Nanobody variants against a Streptomyces DUF7683 domain-containing protein

This site on the DUF7683 domain-containing protein from Streptomyces poses a problem of mixed chemistry. Its strands and neighbouring loops put hydrophobic side chains beside hydroxyls, charges and backbone polar groups, so a binder has to cover nonpolar surface while compensating polar atoms for the water they lose.

Target sequence: MRFLISRYANGADTPDSVADVFALSVDDASELLGIPPARITDVYPLKGAQADAFRRLTGIGLDLDRYEYFLEAEAD

Starting nanobody (VHH) sequence: ELQLVESGGGLVQAGGSLTVSCAASGFTLSSYNMGWSRQAPGKERELVAAIYTDGSTNYADTVKGRFTISRDNAKNTLYLQMNSLKPEDTAMYYCAASGLRQSELIVDWYNYWGQGTQVTVSG

Predicted structure:
């Protein structure tokens, strides 16, 4: 299982970037989302506490003033 | 631990050329998306060049045709060749690596940074 993060400028209906978070483990994503690993099957918004956790786990700061971010699980 | 150390900055006249280098240690440079960003006083960081794990490259419009990013995997070193330099190219230049994989030129996706090397272009 691998994870994609997508970024949408405010008001956009298509992402301006989609990136593979290849270093994010299923256990990291479970902690980040508060969802058991077996239930991570969908697209999840990253805001507030999820954005803070994402920064701690990856070092990537999310600019929530300018963008909306979504984390998506993808089967290998 | 992952380290990036830039070198080769200096003073150059407008129209001149300069190459900056970035020595990587603690990781294999070709396994990460690598890039060069710059920051002038009072401005936001700008990713000007990227080289991706597959060897493909991308450049900001402001430097396209003048700057060339390359890597030497045997030396674990990243390079930026800067030609036809302009005063507006004056900035601190940073080597960067991304823990993400993507093909856009987006500075926010880069999470490992060097300390920078100053490039000053006098007119």
């Amino acid at each position: 299982m691998r994870f994609l993060i997508s970024r949408y400028a405010n008001g956009a209906d298509t992402p301006d970037s989609v990136a593979d978070v290849f270093a994010l483990s299923v256990d990291d994503a479970s902690e980040l989302l508060g969802i058991p690993p077996a239930r991570i099957t969908d697209v999840y918004p990253l805001k507030g506490a999820q954005a803070d956790a994402f920064r701690r786990l990856t070092g990537i700061g999310l600019d929530l003033d300018r963008y909306e971010y979504f984390l998506e699980a993808e089967a290998d | 631990e992952l380290q990036l150390v830039e070198s080769g900055g200096g003073l150059v006249q407008a129209g001149g050329s300069l190459t900056v280098s970035c020595a990587a240690s603690g990781f294999t440079l070709s396994s990460y998306n690598m890039g060069w960003s710059r920051q002038a006083p009072g401005k936001e960081r700008e990713l000007v060049a990227a080289i991706y794990t597959d060897g493909s490259t991308n450049y900001a419009d402001t430097v396209k045709g003048r700057f060339t990013i390359s890597r030497d995997n045997a030396k674990n070193t990243l390079y930026l060749q800067m030609n036809s330099l302009k005063p507006e190219d004056t900035a601190m230049y940073y080597c960067a690596a991304s823990g993400l994989r993507q093909s856009e030129l987006i500075v926010d996706w880069y999470n490992y940074w060097g300390q920078g090397t100053q490039v000053t272009v006098s007119g």

All structures here are computed, and every effect on binding is estimated from those models rather than measured. Numbering is sequential along each chain and follows no antibody scheme. Each candidate is built on and compared with the template, the best design so far.

The starting nanobody meets the target through CDR3. Its L100 lies against target A19, V21 and I60, its R101 pairs backbone to backbone with target D20, and its W109 spreads across target I5, R7, S17, A19, I60 and Y69.

1. The first candidate combines L100H, Q102N and I106R in CDR3. In the template, L100 touches target A19, V21 and I60, Q102 rests on target A19, and I106 lies against target R7 and S17. The set is expected to reduce affinity greatly, and no reliable complex emerges. A polar histidine on a hydrophobic patch and an arginine beside target R7 are both plausible liabilities, but their effects cannot be separated.

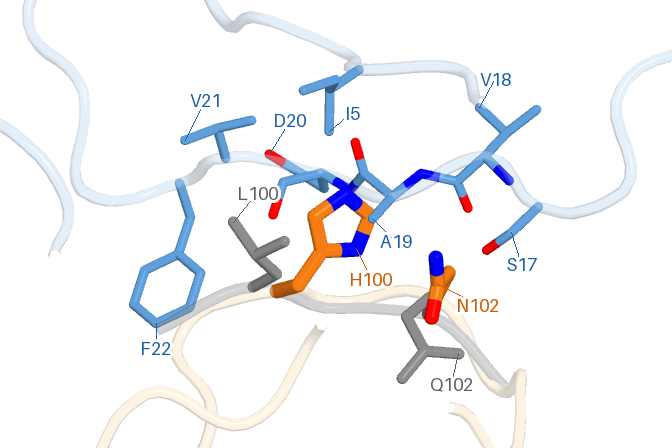
L100H and Q102N are laid onto the template's pose near target S17, A19 and V21, with old side chains gray, new ones orange and target residues blue. In every panel, a dashed line is a polar contact in that particular model; the text counts only contacts that most of the models share.

2. D108Y replaces the CDR3 aspartate that forms a salt bridge with target R7. By the model, this candidate is far less likely to bind. Its placement on the target is uncertain, so the tyrosine's contacts are unknown. A bulky neutral ring cannot supply the countercharge for arginine, which probably accounts for much of the loss.

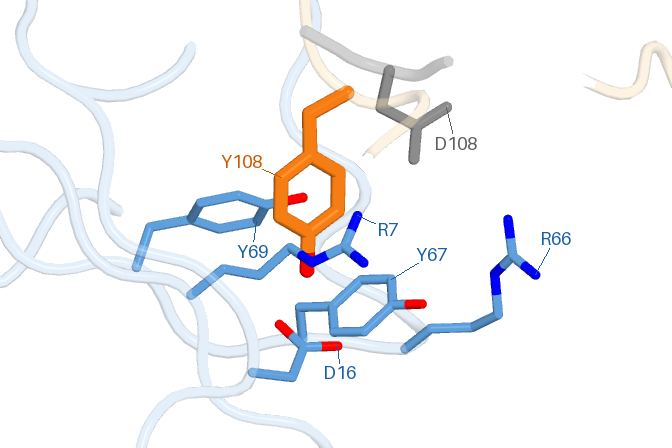
D108Y is laid onto the template's pose beside target R7, D16 and Y69.

3. I106P puts proline in CDR3 where isoleucine meets target R7 and S17. Predicted affinity falls, and the starting design remains the template. No dependable binding geometry is available for the variant. Proline removes a backbone NH and restricts backbone rotation, so it may disturb the shape of the loop.

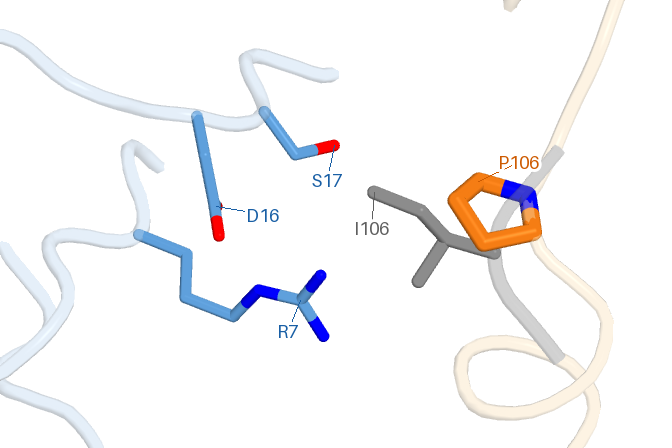
I106P is shown with target R7, D16 and S17.

4. G99L, Q102S and E104G come together in CDR3. G99 only grazes target D20, F22 and A23, Q102 rests on target A19, and E104 touches and hydrogen-bonds to target S17. The combination is expected to enhance affinity and becomes the template. L99 now lies against target F22 and A23, while S102 keeps the contact with target A19 and adds a hydrogen bond to target S17. G104 has no lasting contact, and packing is lost between binder R101 and target F22 and between binder I106 and target R7. Serine may take over the polar role of the glutamate, though no single substitution can be credited.

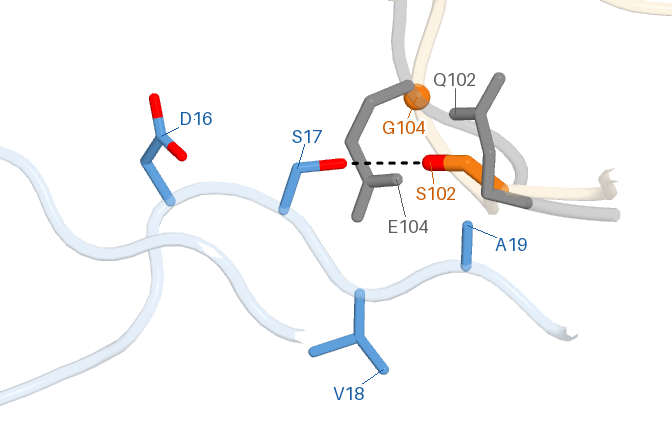
Q102S and E104G are shown along target D16, S17, V18 and A19.

5. Y32F removes the hydroxyl from a CDR1 tyrosine that has no persistent contact with the target. The model makes this candidate less likely to bind. F32 also stays off the target, so the contacts do not explain the result.

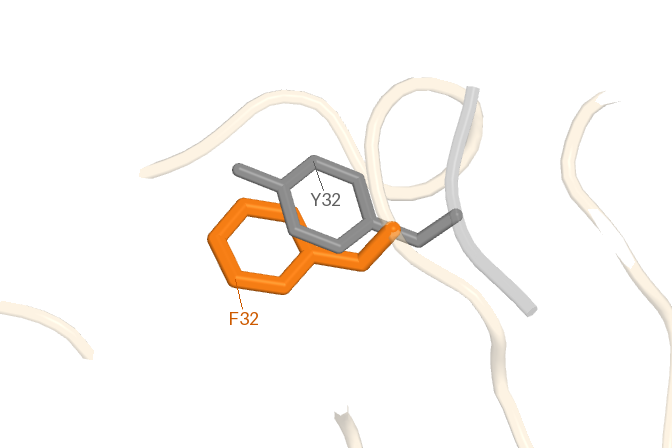
Y32F is shown with no target residue near enough to draw.

6. I106L moves the branch point of a CDR3 side chain that now only brushes target R7 and S17. A reduction in affinity is expected. Leucine makes the same marginal contacts, leaving no clear cause at the interface. One possibility is that branching at the beta carbon, next to the backbone, helps this part of the loop hold its shape.

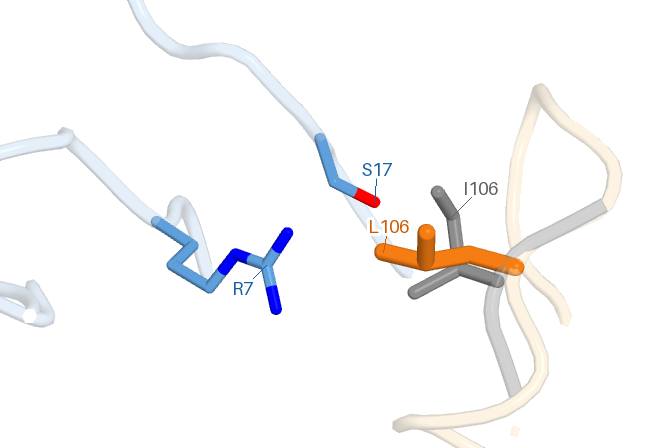
I106L appears next to target R7 and S17.

7. L99W, L100H and Y110H all alter CDR3. L99 sits against target F22 and A23, L100 covers target A19, V21 and I60, and Y110 lightly touches target I60. Binding is predicted to be much less likely, and the model cannot place the nanobody with confidence. L100H is shared with candidate 1, which casts suspicion on a polar ring at this position, although the bulk of tryptophan or the loss of the tyrosine could also matter.

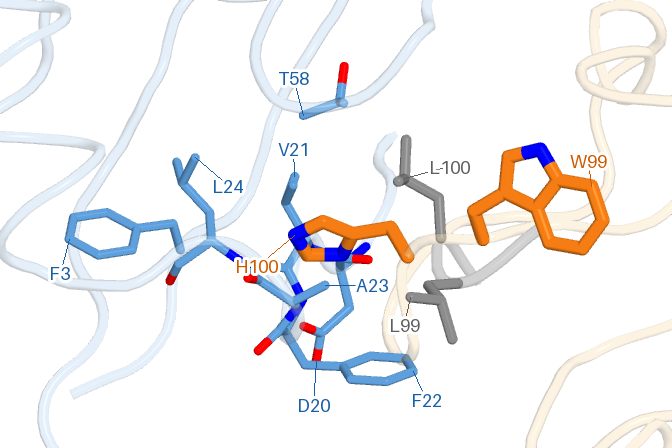
L100H and L99W are laid onto the template's pose near target V21, F22, A23 and T58.

8. This candidate joins Y52N in CDR2 with L99S and I106F in CDR3. Y52 has no regular partner on the target, L99 contacts target F22 and A23, and I106 skims target R7 and S17. Together the substitutions are expected to reduce affinity sharply. There is no trustworthy complex from which to read new contacts. Removing an aromatic ring from one loop while changing side-chain sizes in another could reshape either, and the responsible substitution is unresolved.

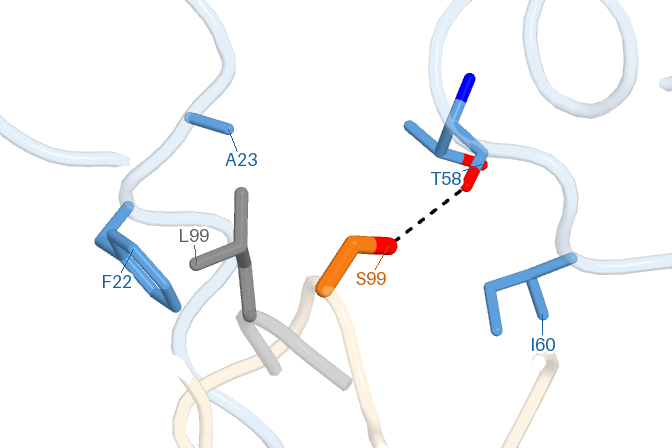
L99S is shown with target F22, A23, T58 and I60.

9. S31T adds a methyl group to a CDR1 serine that makes no sustained target contact. Expected affinity is essentially unchanged, and the template keeps serine. T31 just reaches target F22, apparently too lightly to matter.

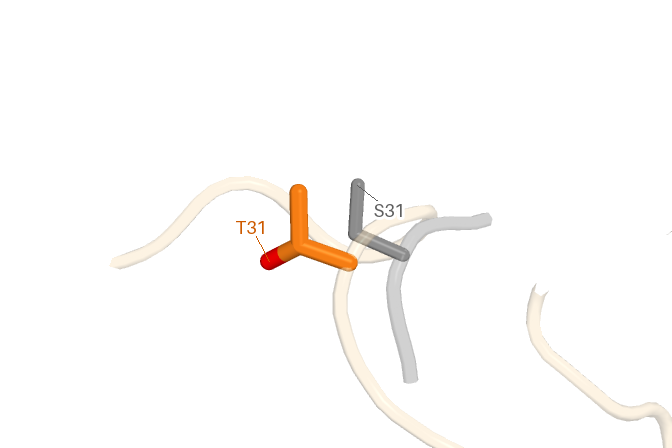
S31T is shown without target residues, as none lies within drawing range.

10. S102L replaces the CDR3 serine that hydrogen-bonds to target S17 and touches target A19. The candidate is far less likely to bind, by the model, and its orientation on the target is unsettled. Leucine lacks the hydroxyl and needs more room, so lost hydrogen bonding and crowding against the target strand are both reasonable explanations.

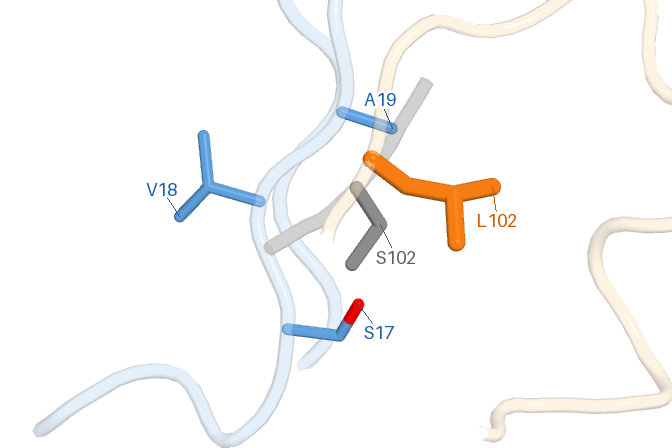
S102L is shown beside target S17, V18 and A19.

11. Y52N in CDR2 is paired with S102D and V107A in CDR3. Of the old residues, only S102 consistently engages the target, at S17 and A19. A large drop in affinity is predicted, with no convincing bound arrangement. Aspartate might pay heavily for shedding water beside the target strand, but the other substitutions could also weaken the nanobody's internal packing.

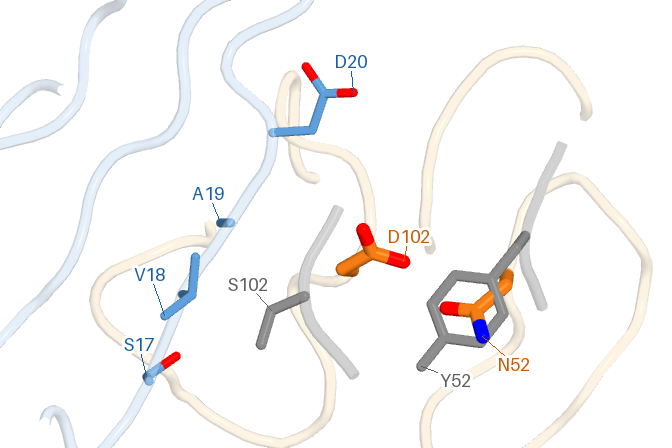
S102D and Y52N are shown with target S17, V18, A19 and D20.

12. L99S, now alone, shortens the CDR3 side chain lying against target F22 and A23. It is expected to enhance affinity and is carried forward. S99 makes only glancing contact with target D20, F22 and T58, while binder R101 regains its packing against target F22. A small residue may let the neighbouring loop settle better than leucine does. This suggests that the loss in candidate 8 comes from its other substitutions or their combination, and that candidate 4 may improve in spite of its leucine.

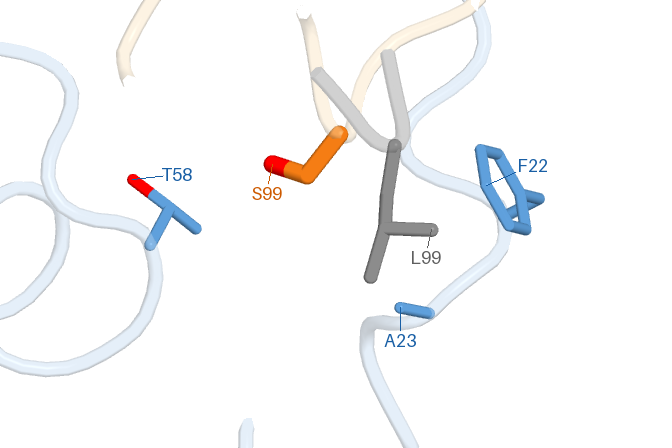
L99S appears beside target F22, A23 and T58.

13. L100I, R101S and S102A change consecutive CDR3 residues. L100 covers target A19, V21 and I60, R101 pairs with the backbone of target D20 and leans on target F22, and S102 in this template touches target A19. By the model, binding becomes far less likely. The new residues nevertheless keep all those partners, so the contact pattern does not account for the loss. Shorter or differently branched side chains may fit the same surface less closely.

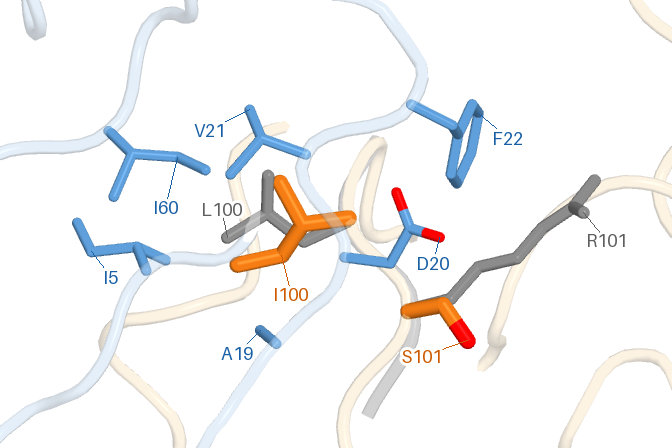
L100I and R101S are shown against target A19, D20, V21, F22 and I60.

14. L100I by itself changes the branching of the leucine on target A19, V21 and I60. The substitution is expected to reduce affinity, though less severely than the preceding combination. I100 reaches the same residues, but binder W109 loses its contact with target A19. Shape therefore seems to matter beyond hydrophobicity, perhaps because leucine lets the nearby tryptophan sit more fully on the target.

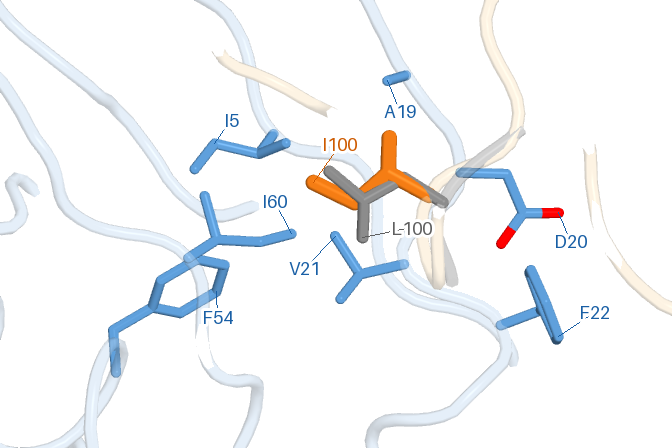
L100I is shown among target I5, A19, V21, F54 and I60.

15. I106T changes a CDR3 isoleucine that now rests against target S17. The model rates this candidate more likely to bind, and it becomes the template. T106 retains the contact and adds a hydrogen bond to target S17. Threonine is beta-branched like isoleucine, a feature that leucine and proline lack, and its hydroxyl suits a serine neighbour. Both properties may contribute.

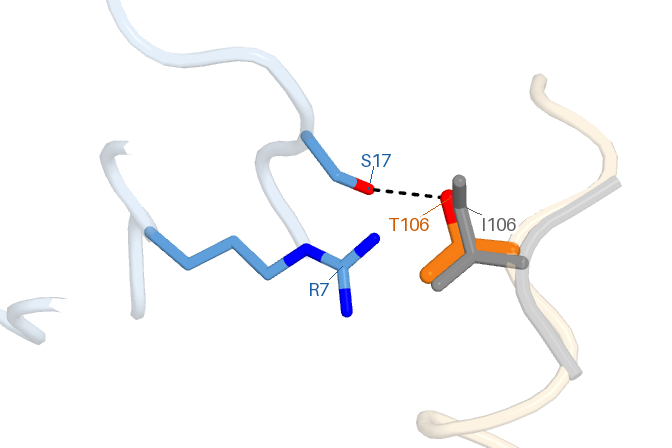
I106T is shown near target R7 and S17.

16. L100V, R101L and D108E are combined in CDR3. L100 occupies the patch at target A19, V21 and I60, R101 engages target D20 and F22, and D108 pairs with target R7. Lower affinity is expected, so the template stands. V100 and L101 keep their predecessors' partners. E108 preserves the salt bridge, hydrogen-bonds to the backbone of target D63, and both touches and hydrogen-bonds to target Y69. A poorer fit of beta-branched valine, echoing L100I, may outweigh these additions, but the glutamate's own effect is unknown.

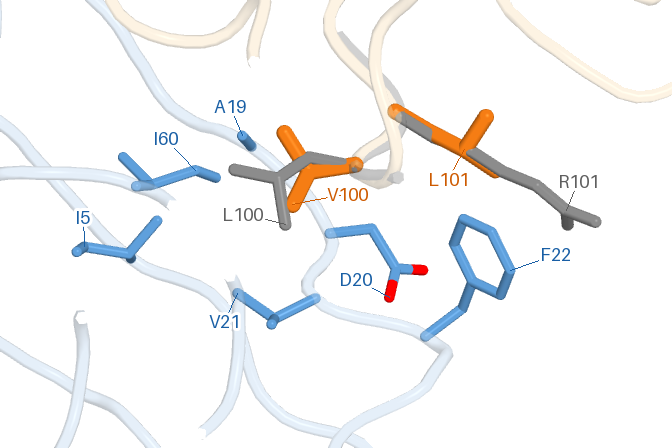
L100V and R101L are shown with target A19, D20, V21, F22 and I60.

17. N33T in CDR1 accompanies S99G and G104E, which restore two starting residues in CDR3. Neither N33 nor G104 holds a stable target contact, and S99 only brushes target F22 and T58. The set is expected to enhance affinity and is adopted as the template. G99 forms backbone-to-backbone hydrogen bonds with target F22 and A23, and T33 grazes target F22. E104 lies against target S17 and hydrogen-bonds to it and to the backbone of target V18. Binder T53 in CDR2 gains contact with target F22, and binder S102 recovers its hydrogen bond to target S17. Meanwhile, binder T106 lets go of target S17, and binder framework residue E44 loses a salt bridge with target R66. Closer backbone pairing and the glutamate's bonds plausibly drive the gain, though none of the substitutions is isolated here.

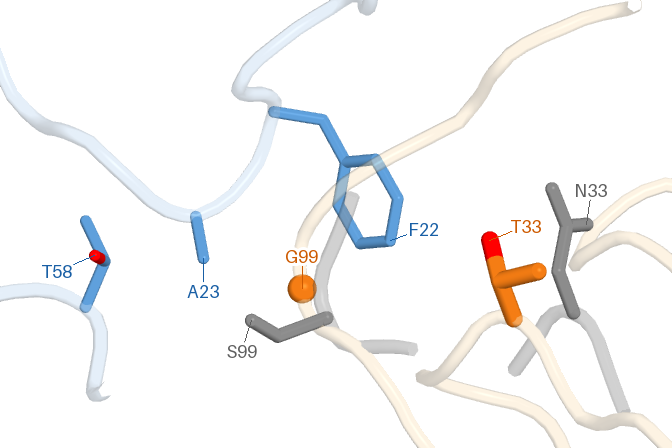
S99G and N33T are shown by target F22, A23 and T58.

18. E104L replaces the CDR3 glutamate that touches target S17 and hydrogen-bonds to it and to the backbone of target V18. This candidate is much less likely to bind, by the model. L104 still touches target S17, but the hydrogen bonds are gone. Leucine probably covers polar groups without satisfying them, whereas the glycine of earlier templates could leave them open to water.

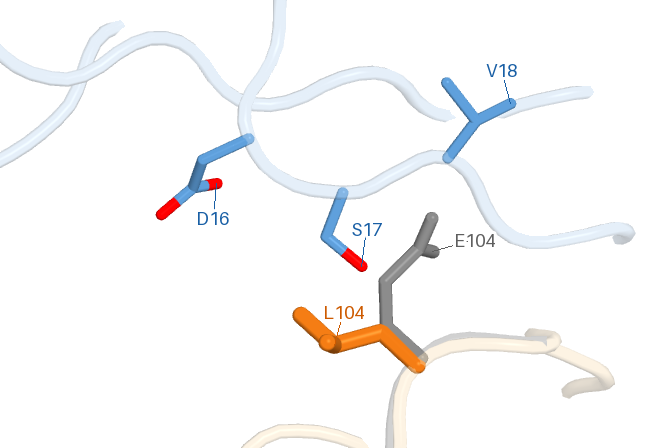
E104L is shown alongside target D16, S17 and V18.

The best design overall is candidate 17, with this sequence: ELQLVESGGGLVQAGGSLTVSCAASGFTLSSYTMGWSRQAPGKERELVAAIYTDGSTNYADTVKGRFTISRDNAKNTLYLQMNSLKPEDTAMYYCAASGLRSSELTVDWYNYWGQGTQVTVSG

It differs from the start by N33T, Q102S and I106T. Its interface is modelled with confidence, and it is predicted to be far more likely to bind than the starting nanobody.

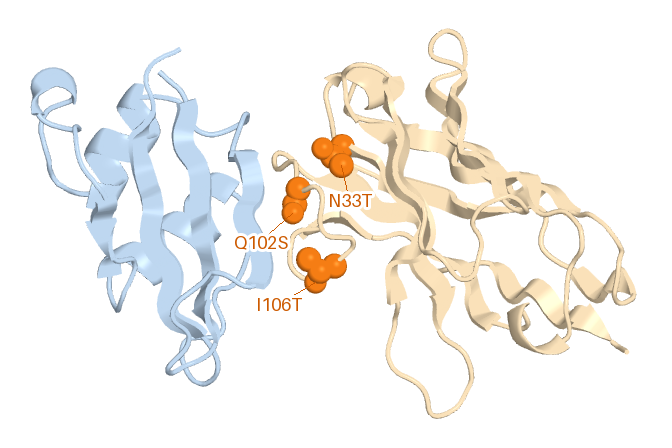
The whole final complex is shown with the target pale blue, the binder pale orange and the side chains that differ from the start as orange spheres.

The predictions favor a CDR3 that follows the target from S17 to A23, combining backbone pairing with well-fitted hydrophobic contact. On the binder, position 100 does best as leucine against target A19, V21 and I60. Position 99 favors a small residue, with glycine pairing to the target backbone in the final complex. Binder R101 continues that pairing at target D20 and shares target F22 with binder T53, although arginine is never varied alone. Binder W109 supplies broad aromatic contact, and binder N111 bonds to the backbone of target T58. Neither is substituted, so their importance is inferred from the structures.

On the polar side, the predictions favor serine at binder position 102 and glutamate at 104, both facing target S17 and the V18 backbone, and an acidic residue at binder position 108 opposite target R7. Threonine is preferred at binder position 106, even though its direct contact does not persist, and tyrosine is preferred to phenylalanine at 32. They disfavor leucine at 102, 104 or 106, proline at 106, tyrosine at 108 and isoleucine at 100. Against this target, added hydrophobic bulk is predicted to be a poor trade for a well-placed hydrogen bond or salt bridge.